An antibody Fv against the sortase of Amedibacillus dolichus

The surface covered by this antibody Fv on the sortase of Amedibacillus dolichus centred on an exposed strand. Around it lay a helical stretch of acidic and hydrophobic residues, the loop at the start of the chain, and a patch of methionine, proline and histidine.

Target sequence: MNVILHWKKGDLFYIHVLDEIYAYKVDQIDIILPDEISLYLQTEADKDWITLMTCMPYGVNTHRLLVRGERTL

Starting Fv: VH: QVQLVQSGAEVKKPGSSVKVSCKASGYPSIYYNIHWVRQAPGQGLEWIGVIRPLYDDIAYNQKFKGRATITADKSTSTAYMELSSLRSEDTAVYYCARTHATTNPSQTMIRVWGQGTLVTVSS VL: QIQLTQSPSSLSASVGDRVTITCSASSSDYYVYWYQQKPGKAPKAWIYKNSILLSGVPSRFSGSGSGTDYTLTISSLQPEDFATYYCQQNDDDLWTFGGGTKVEIK

A model of the two together, with the target as the first chain:
Amino acid sequence: MNVILHWKKGDLFYIHVLDEIYAYKVDQIDIILPDEISLYLQTEADKDWITLMTCMPYGVNTHRLLVRGERTL
Amino acid sequence: QVQLVQSGAEVKKPGSSVKVSCKASGYPSIYYNIHWVRQAPGQGLEWIGVIRPLYDDIAYNQKFKGRATITADKSTSTAYMELSSLRSEDTAVYYCARTHATTNPSQTMIRVWGQGTLVTVSS
Amino acid sequence: QIQLTQSPSSLSASVGDRVTITCSASSSDYYVYWYQQKPGKAPKAWIYKNSILLSGVPSRFSGSGSGTDYTLTISSLQPEDFATYYCQQNDDDLWTFGGGTKVEIK
């Protein structure tokens, strides 16, 4: 992913659940329309994924940026 | 609504080239990948290639390498496919089509198709 | 490159019939996508990732399969289902389509 994105594959993000911290490594980044969200948030068996979603472009919000991470460790 | 509008039908002689245009409306082209797919009369669909502006790359079906050239103009949101050394078996409807931009382009589906451009190569 | 073989190449059936179309991959695949095409029109996205129906697709359609064998099923054929159906895969970043199955209504 290029100059308009702050995320890239291999980036880490952390989720706090109770007193545990879980690391997720970005493995997929998608730019989609709002009506496509359900197609791209499907789960798969045996996969521990978390998808971060935000509007883009900033202030215009015509699209959704999906940043999917797979649990690491 | 996003639309892909293609250039009009063309009649070409064998040995010449054709360049088909595909203008995307609505959103910036960098958010999308543009595919080219053709369909000979009464035949199935055949993938030609894809241009991926976010990755700055182009991929071709091996069958068309050396004859097909896919380009894009970001300022006009227009993609182009040029096919050289035309033969009668190149007579087909040529579609542009798009997928969303993704870091995993191998597991995507075409959601939007252009109206098609008939290219007739008369022998 | 994975090749997709659809069968039958065409079929004719009555309204209300159950119709099954197959798509066989030359080697194991993960996802197959289905398109509907009516005469003189561009294809339409129909079934996503084997079994997920796109918006506006009637619930009489279903998809299934894994490995090398994939199916599209119409549980009760309707006149508006007259079309050609194509399967497609792009598992290795190379796109291939099946040869199509033409469905005709008697």

Numbering runs sequentially along each chain and follows no antibody scheme. Binder residues are labelled heavy or light, and all other numbered residues belong to the target.

At the outset, the third heavy-chain loop (CDR-H3) lay along the strand from Gln28 to Ile32. CDR-H1 covered the patch around His63, while the light chain met Leu39, Gln42 and Glu44. Each variant was built on the best design so far, called the template. All structures and outcomes came from calculation, not experiment.

1. Heavy Tyr55 to Phe in CDR-H2 was combined with heavy Arg98 to Leu in CDR-H3. Neither original residue touched the target consistently. The pair was predicted to be beneficial and entered the template. Neither replacement made a lasting contact, although heavy Ile30 gained Val3 and heavy Tyr31 lost Pro57. The contacts did not explain the gain.

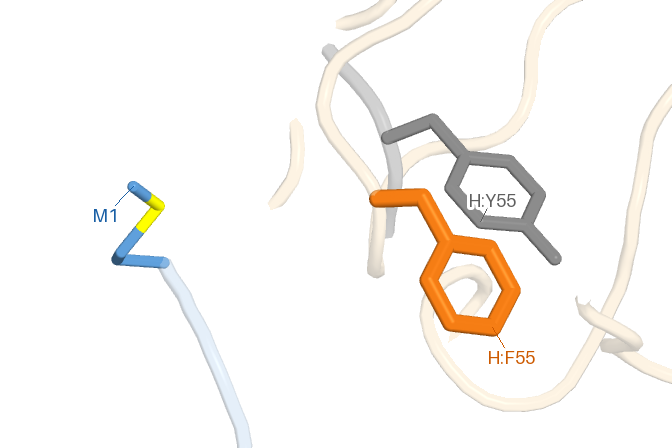
Heavy Tyr55 to Phe is shown with Met1, with the old side chain gray, the new one orange and the target blue. Each close-up shows one of several predicted models, with close polar atoms joined by dashes; only those that persist from model to model count as bonds in the text.

2. Heavy Arg52 to Ile accompanied heavy Thr103 to Tyr. The arginine, in CDR-H2, had no regular partner, whereas the threonine lay against Lys9 and Ile29 and hydrogen-bonded to the latter's backbone. The variant was a poorer predicted binder and could not be placed reliably on the target. A ring may have been too bulky beside the strand, but the swaps were not tested separately.

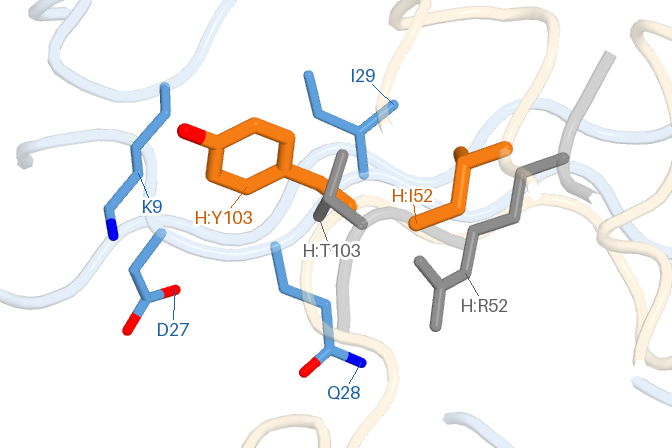
Heavy Thr103 to Tyr and heavy Arg52 to Ile are shown with Lys9, Asp27, Gln28 and Ile29.

3. Heavy Tyr32 to Glu was paired with heavy Ala101 to Val. In the template, the tyrosine only grazed His63, and the alanine touched Ile31 and shared a backbone hydrogen bond with it. This was a far better predicted binder and became the template. In a shifted pose, the glutamate hydrogen-bonded to His63 and the valine added Ile4. Heavy Tyr31 gained Met56 and Pro57, and heavy Phe55 reached Met1, while contacts with Val3 and Leu5 lapsed. Better polar pairing, fuller hydrophobic packing or both may have contributed.

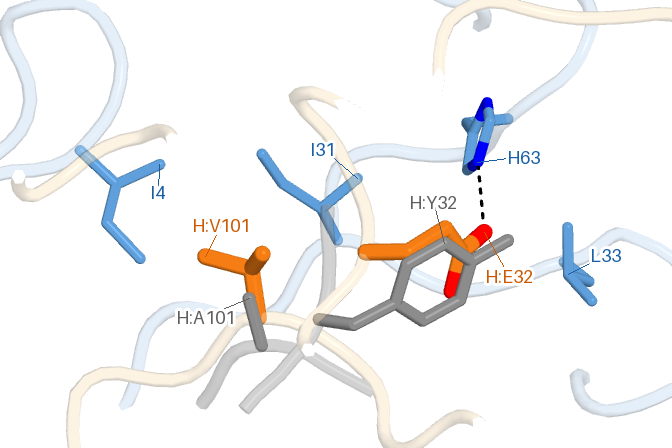
Heavy Ala101 to Val and heavy Tyr32 to Glu appear with Ile4, Ile31, Leu33 and His63.

4. Heavy Thr102 to Asn and light Tyr48 to Leu replaced, respectively, a hydrogen-bond partner of Asp30 and a framework ring resting on Leu39 and Tyr40. Together they were predicted to be strongly deleterious. No dependable pose emerged to show whether the strand or the helix contact had suffered.

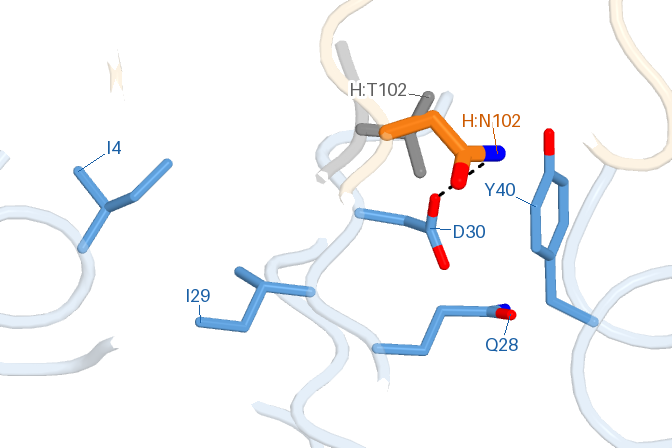
Heavy Thr102 to Asn is drawn with Gln28, Ile29, Asp30 and Tyr40.

5. Heavy Thr103 to Asp altered a residue nestled among Asn2, Ile4, Lys9 and Ile29. The swap was predicted to be deleterious. Aspartate kept both hydrogen bonds to the Ile29 backbone and touched Gln28, but gave up Asn2, Ile4 and Lys9. Hydrogen bonding alone seemed insufficient in this partly nonpolar niche.

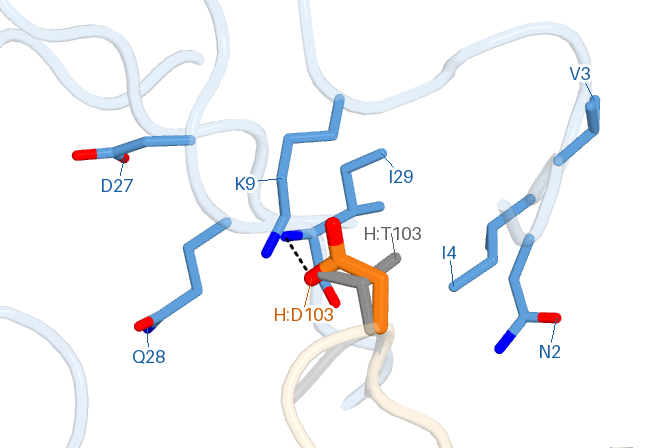
Heavy Thr103 to Asp is shown with Asn2, Ile4, Lys9, Gln28 and Ile29.

6. Heavy Val101 to Asn came with light Tyr48 to Trp. The valine had touched Ile4 and Ile31, and the tyrosine Leu39 and Tyr40. The result was a much poorer predicted binder. Tryptophan retained both helix contacts, but asparagine lost Ile4, and heavy His100 no longer met Ile31. A polar amide probably suited the isoleucines poorly, though the larger ring may have shared the blame.

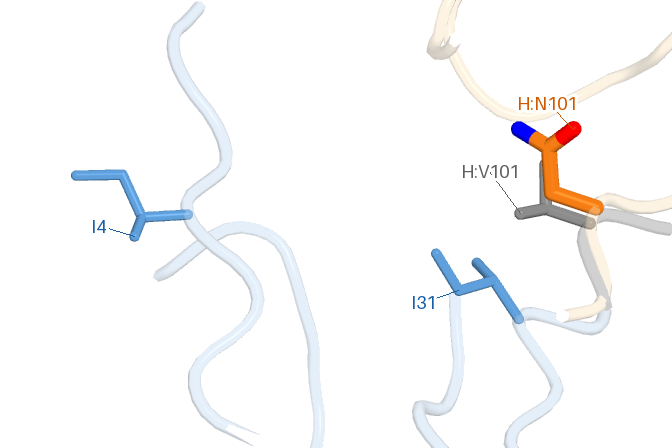
Heavy Val101 to Asn appears with Ile4 and Ile31.

7. Heavy Tyr31 to Leu removed the ring covering Ile31, Met56, Pro57 and His63, while heavy Thr103 to Leu removed the hydroxyl bonded to Ile29. The combination was predicted to be strongly deleterious. Its placement was uncertain, so the loss of aromatic surface and of a hydrogen bond remained only plausible causes.

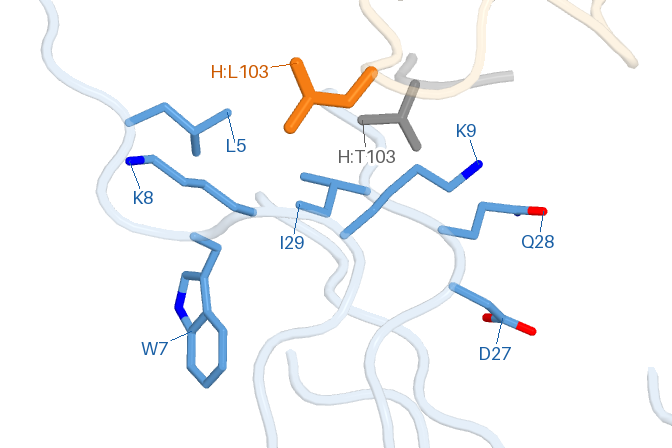
Heavy Thr103 to Leu is drawn with Leu5, Trp7, Lys9 and Ile29.

8. Heavy Glu32 to Phe and heavy Thr103 to Ala replaced the side chains that hydrogen-bonded to His63 and Ile29, respectively. This variant was a far poorer predicted binder, with no trustworthy pose. Neither new side chain could form such a bond, which may have accounted for the decline.

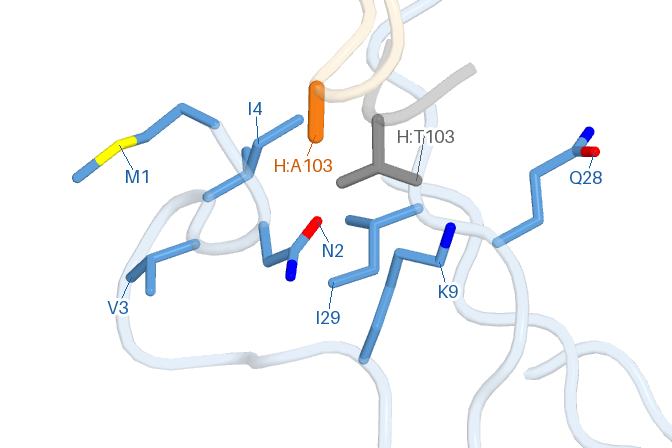
Heavy Thr103 to Ala is overlaid on the template's pose, with Asn2, Ile4, Lys9 and Ile29.

9. Heavy Gln107 to His changed a CDR-H3 residue that merely brushed Gln28. It was predicted to be neutral and was not kept. Histidine formed a hydrogen bond to Gln28, but a bond at the rim may do little more than replace one to water.

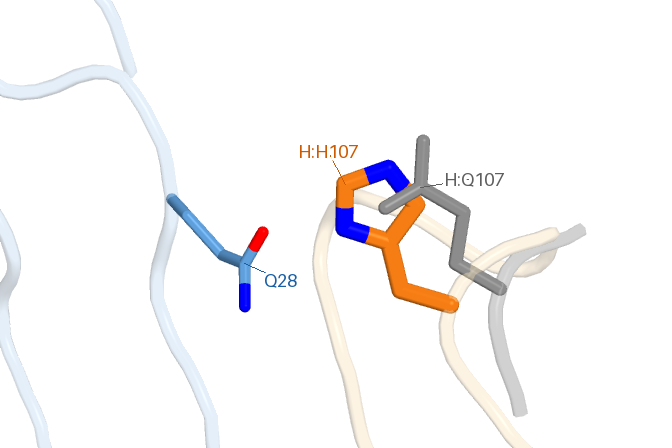
Heavy Gln107 to His is shown with Gln28.

10. Heavy Leu98 to Arg restored the starting residue where leucine had no persistent contact. The swap was predicted to be beneficial and was carried forward. Arginine now lay against Leu33 and formed a salt bridge with Glu36, perhaps brought within reach by the earlier shift in pose. The result also hinted that heavy Phe55 had supplied the gain in variant 1, although the templates differed.

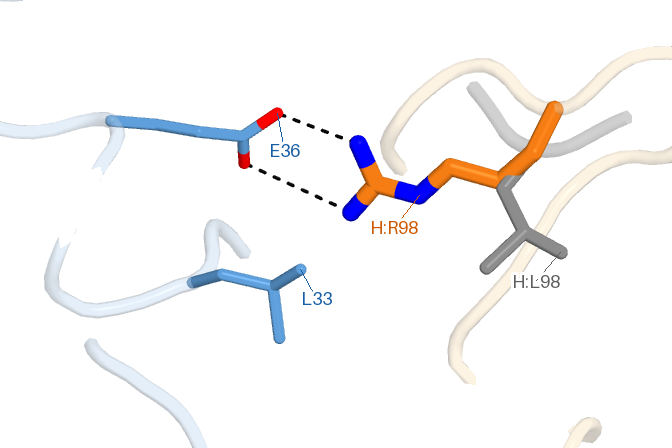
Heavy Leu98 to Arg appears with Leu33 and Glu36.

11. Heavy Tyr31 to His was joined by heavy Thr103 to Val. The tyrosine had spanned Ile31 and the His63 patch, and the threonine had bridged the N-terminal loop and Ile29. The pair was predicted to be strongly deleterious. Histidine lost Ile31, valine lacked the side-chain bond to Ile29, and heavy Asn104 lost its bond to Gln28. Since valine resembles threonine in shape, the hydroxyl may have mattered, as may the reach of the larger ring.

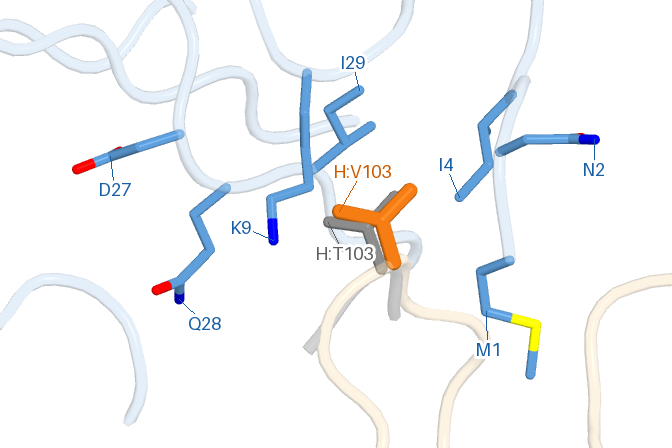
Heavy Thr103 to Val is drawn with Met1, Ile4, Lys9, Gln28 and Ile29.

12. Heavy Phe55 to Tyr and light Leu54 to Phe altered one residue lying on Met1 and Ile4 and another, in CDR-L2, lying on Leu39. A much poorer predicted binder resulted. The light-chain contact survived, but the tyrosine disengaged, and heavy Arg52 and heavy Thr103 both lost Met1. The added hydroxyl may have been unwelcome on this hydrophobic patch, though its effect was not isolated.

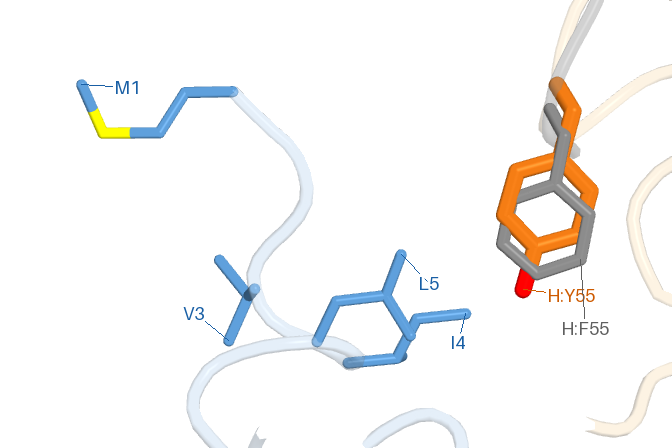
Heavy Phe55 to Tyr is shown with Met1, Val3, Ile4 and Leu5.

13. Heavy Glu32 to Leu was made alongside heavy Asn104 to Leu. The glutamate had hydrogen-bonded to His63, and the asparagine to Lys9, Gln28 and the Asp27 backbone. The swaps were predicted to be strongly deleterious. Heavy Leu32 found no stable partner, and heavy Leu104 simply leaned on Gln28. Lost hydrogen bonds at one or both sites were the likely cause.

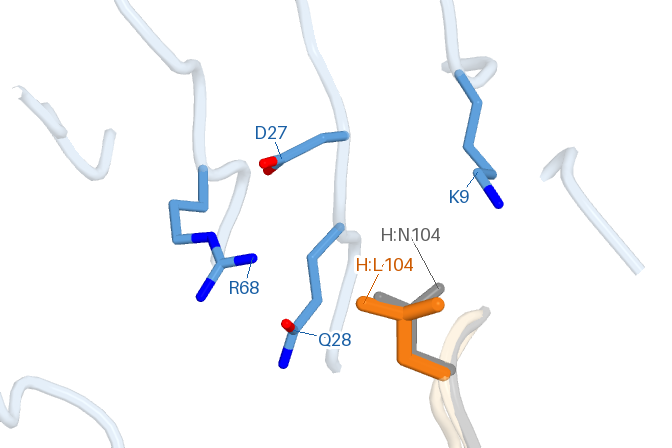
Heavy Asn104 to Leu appears with Lys9, Asp27, Gln28 and Arg68.

14. Heavy Thr103 to Leu, beside Ile29 and the N-terminal loop, was combined with light Leu54 to Phe, over Leu39. The variant was a far poorer predicted binder. Phenylalanine still met Leu39, but the new leucine lost Met1, Lys9 and the side-chain bond to Ile29, and heavy Asn104 lost its bonds to Lys9 and Gln28. The leucine may have unsettled CDR-H3, although light Phe54, shared with variant 12, also remained suspect.

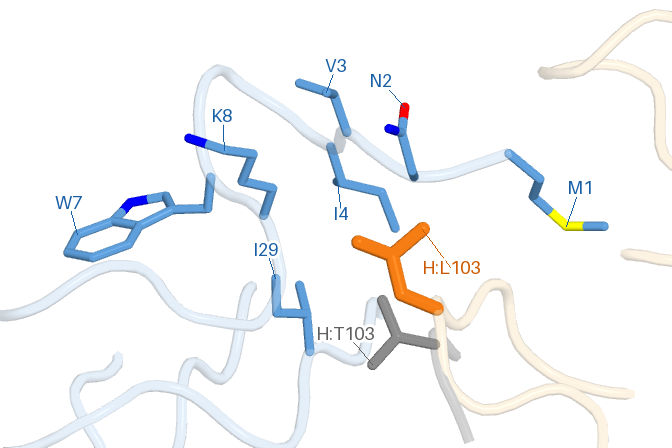
Heavy Thr103 to Leu is drawn with Met1, Asn2, Val3, Ile4 and Ile29.

15. Heavy Arg111 to Gln and light Tyr31 to Trp replaced a salt-bridge partner of Glu36 and a hydrogen-bond partner of Glu44, respectively. The pair was predicted to be neutral, and the template stood. Glutamine hydrogen-bonded to Glu36 and Tyr40, while tryptophan made no lasting contact. The new bonds may have offset the losses, with heavy Arg98 still supplying a positive charge near Glu36.

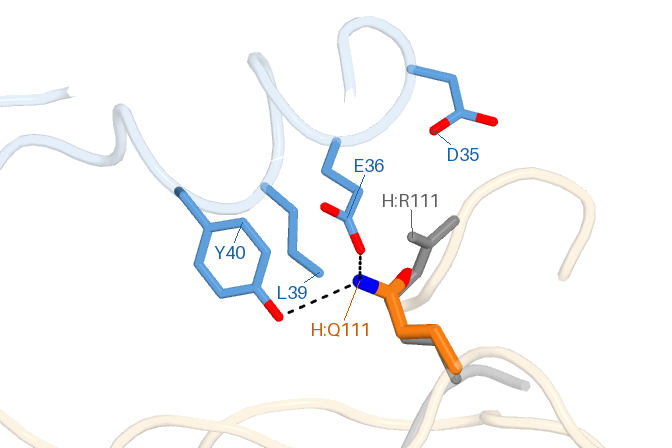
Heavy Arg111 to Gln is shown with Asp35, Glu36, Leu39 and Tyr40.

16. Heavy Asn104 to His exchanged the amide bonded to Lys9, Gln28 and Asp27 for a polar ring. It was predicted to be neutral and was not adopted. Histidine rested against Lys9 and Gln28 without those bonds, so packing apparently could substitute for them. This suggested that losing heavy Glu32 had been the greater cost in variant 13.

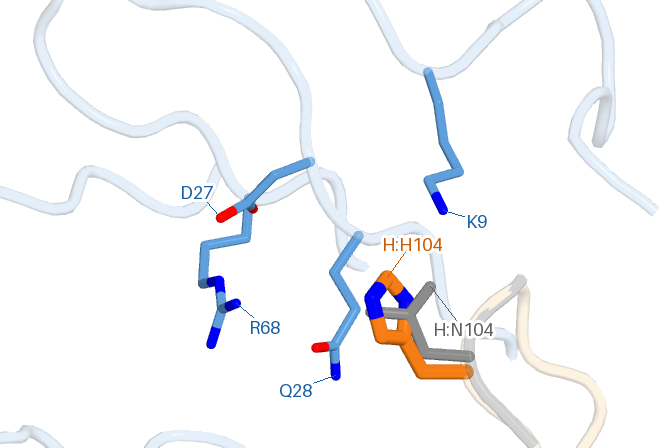
Heavy Asn104 to His appears with Lys9, Asp27, Gln28 and Arg68.

17. Heavy Val101 to Tyr enlarged the residue touching Ile4 and Ile31. This gave a poorer predicted binder. Tyrosine held Ile31 but traded Ile4 for Leu5, while heavy Arg52 and heavy Phe55 lost their contacts with the N-terminal loop. The ring was probably too large for the space that valine had filled.

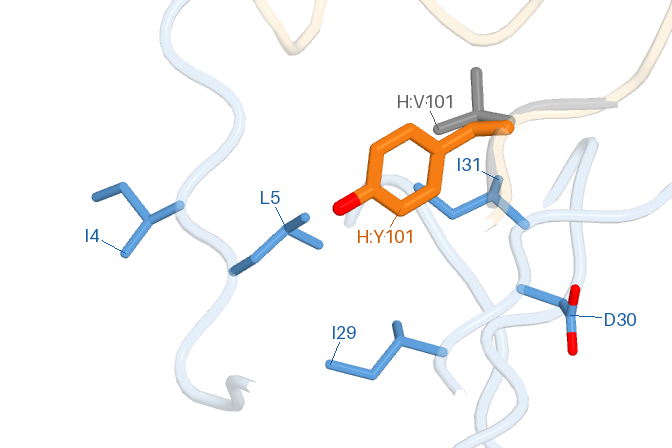
Heavy Val101 to Tyr is drawn with Ile4, Leu5 and Ile31.

The best design overall was variant 10, a far better predicted binder than the starting Fv, with a confidently modelled interface. It carried heavy Tyr32 to Glu, heavy Tyr55 to Phe and heavy Ala101 to Val, with heavy Arg98 back in place.

Final Fv: VH: QVQLVQSGAEVKKPGSSVKVSCKASGYPSIYENIHWVRQAPGQGLEWIGVIRPLFDDIAYNQKFKGRATITADKSTSTAYMELSSLRSEDTAVYYCARTHVTTNPSQTMIRVWGQGTLVTVSS VL: QIQLTQSPSSLSASVGDRVTITCSASSSDYYVYWYQQKPGKAPKAWIYKNSILLSGVPSRFSGSGSGTDYTLTISSLQPEDFATYYCQQNDDDLWTFGGGTKVEIK

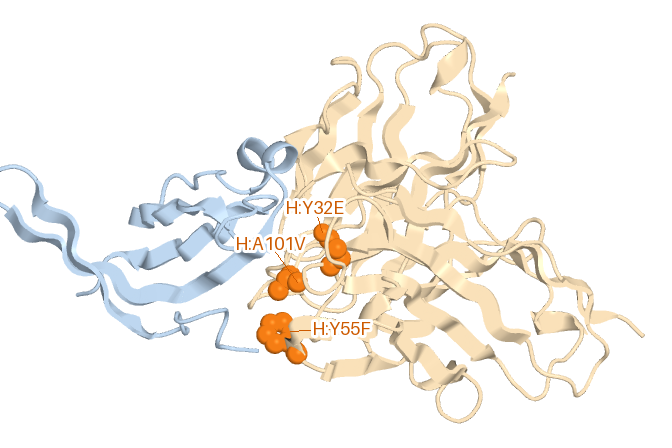
The final complex is shown with the target pale blue, the binder pale orange and the side chains that differ from the start as orange spheres.

The predictions favored a CDR-H3 that paired with the target's backbone at Ile29 and Ile31, using a compact hydrophobe at heavy 101 and threonine at heavy 103, where it offered both packing and a hydroxyl. Heavy His100 and heavy Thr102 supplied polar partners for Asp30. Around this core, the preferred design had arginine at heavy 98 for Glu36, glutamate at heavy 32 for His63, tyrosine at heavy 31 over Met56 and Pro57, and phenylalanine at heavy 55 against Met1 and Ile4. Light Tyr48 and light Leu54 covered the helix at Leu39. Among these, only the preferences at heavy 98, 101 and 103 had support from single swaps.

Heavy 104, 107 and 111 tolerated other polar residues, and light 31 another aromatic ring, without predicted gain. The predictions weighed against replacing heavy Thr103, placing a bulky or polar residue at heavy 101 and, on the evidence of paired swaps, facing His63 with a nonpolar side chain at heavy 32.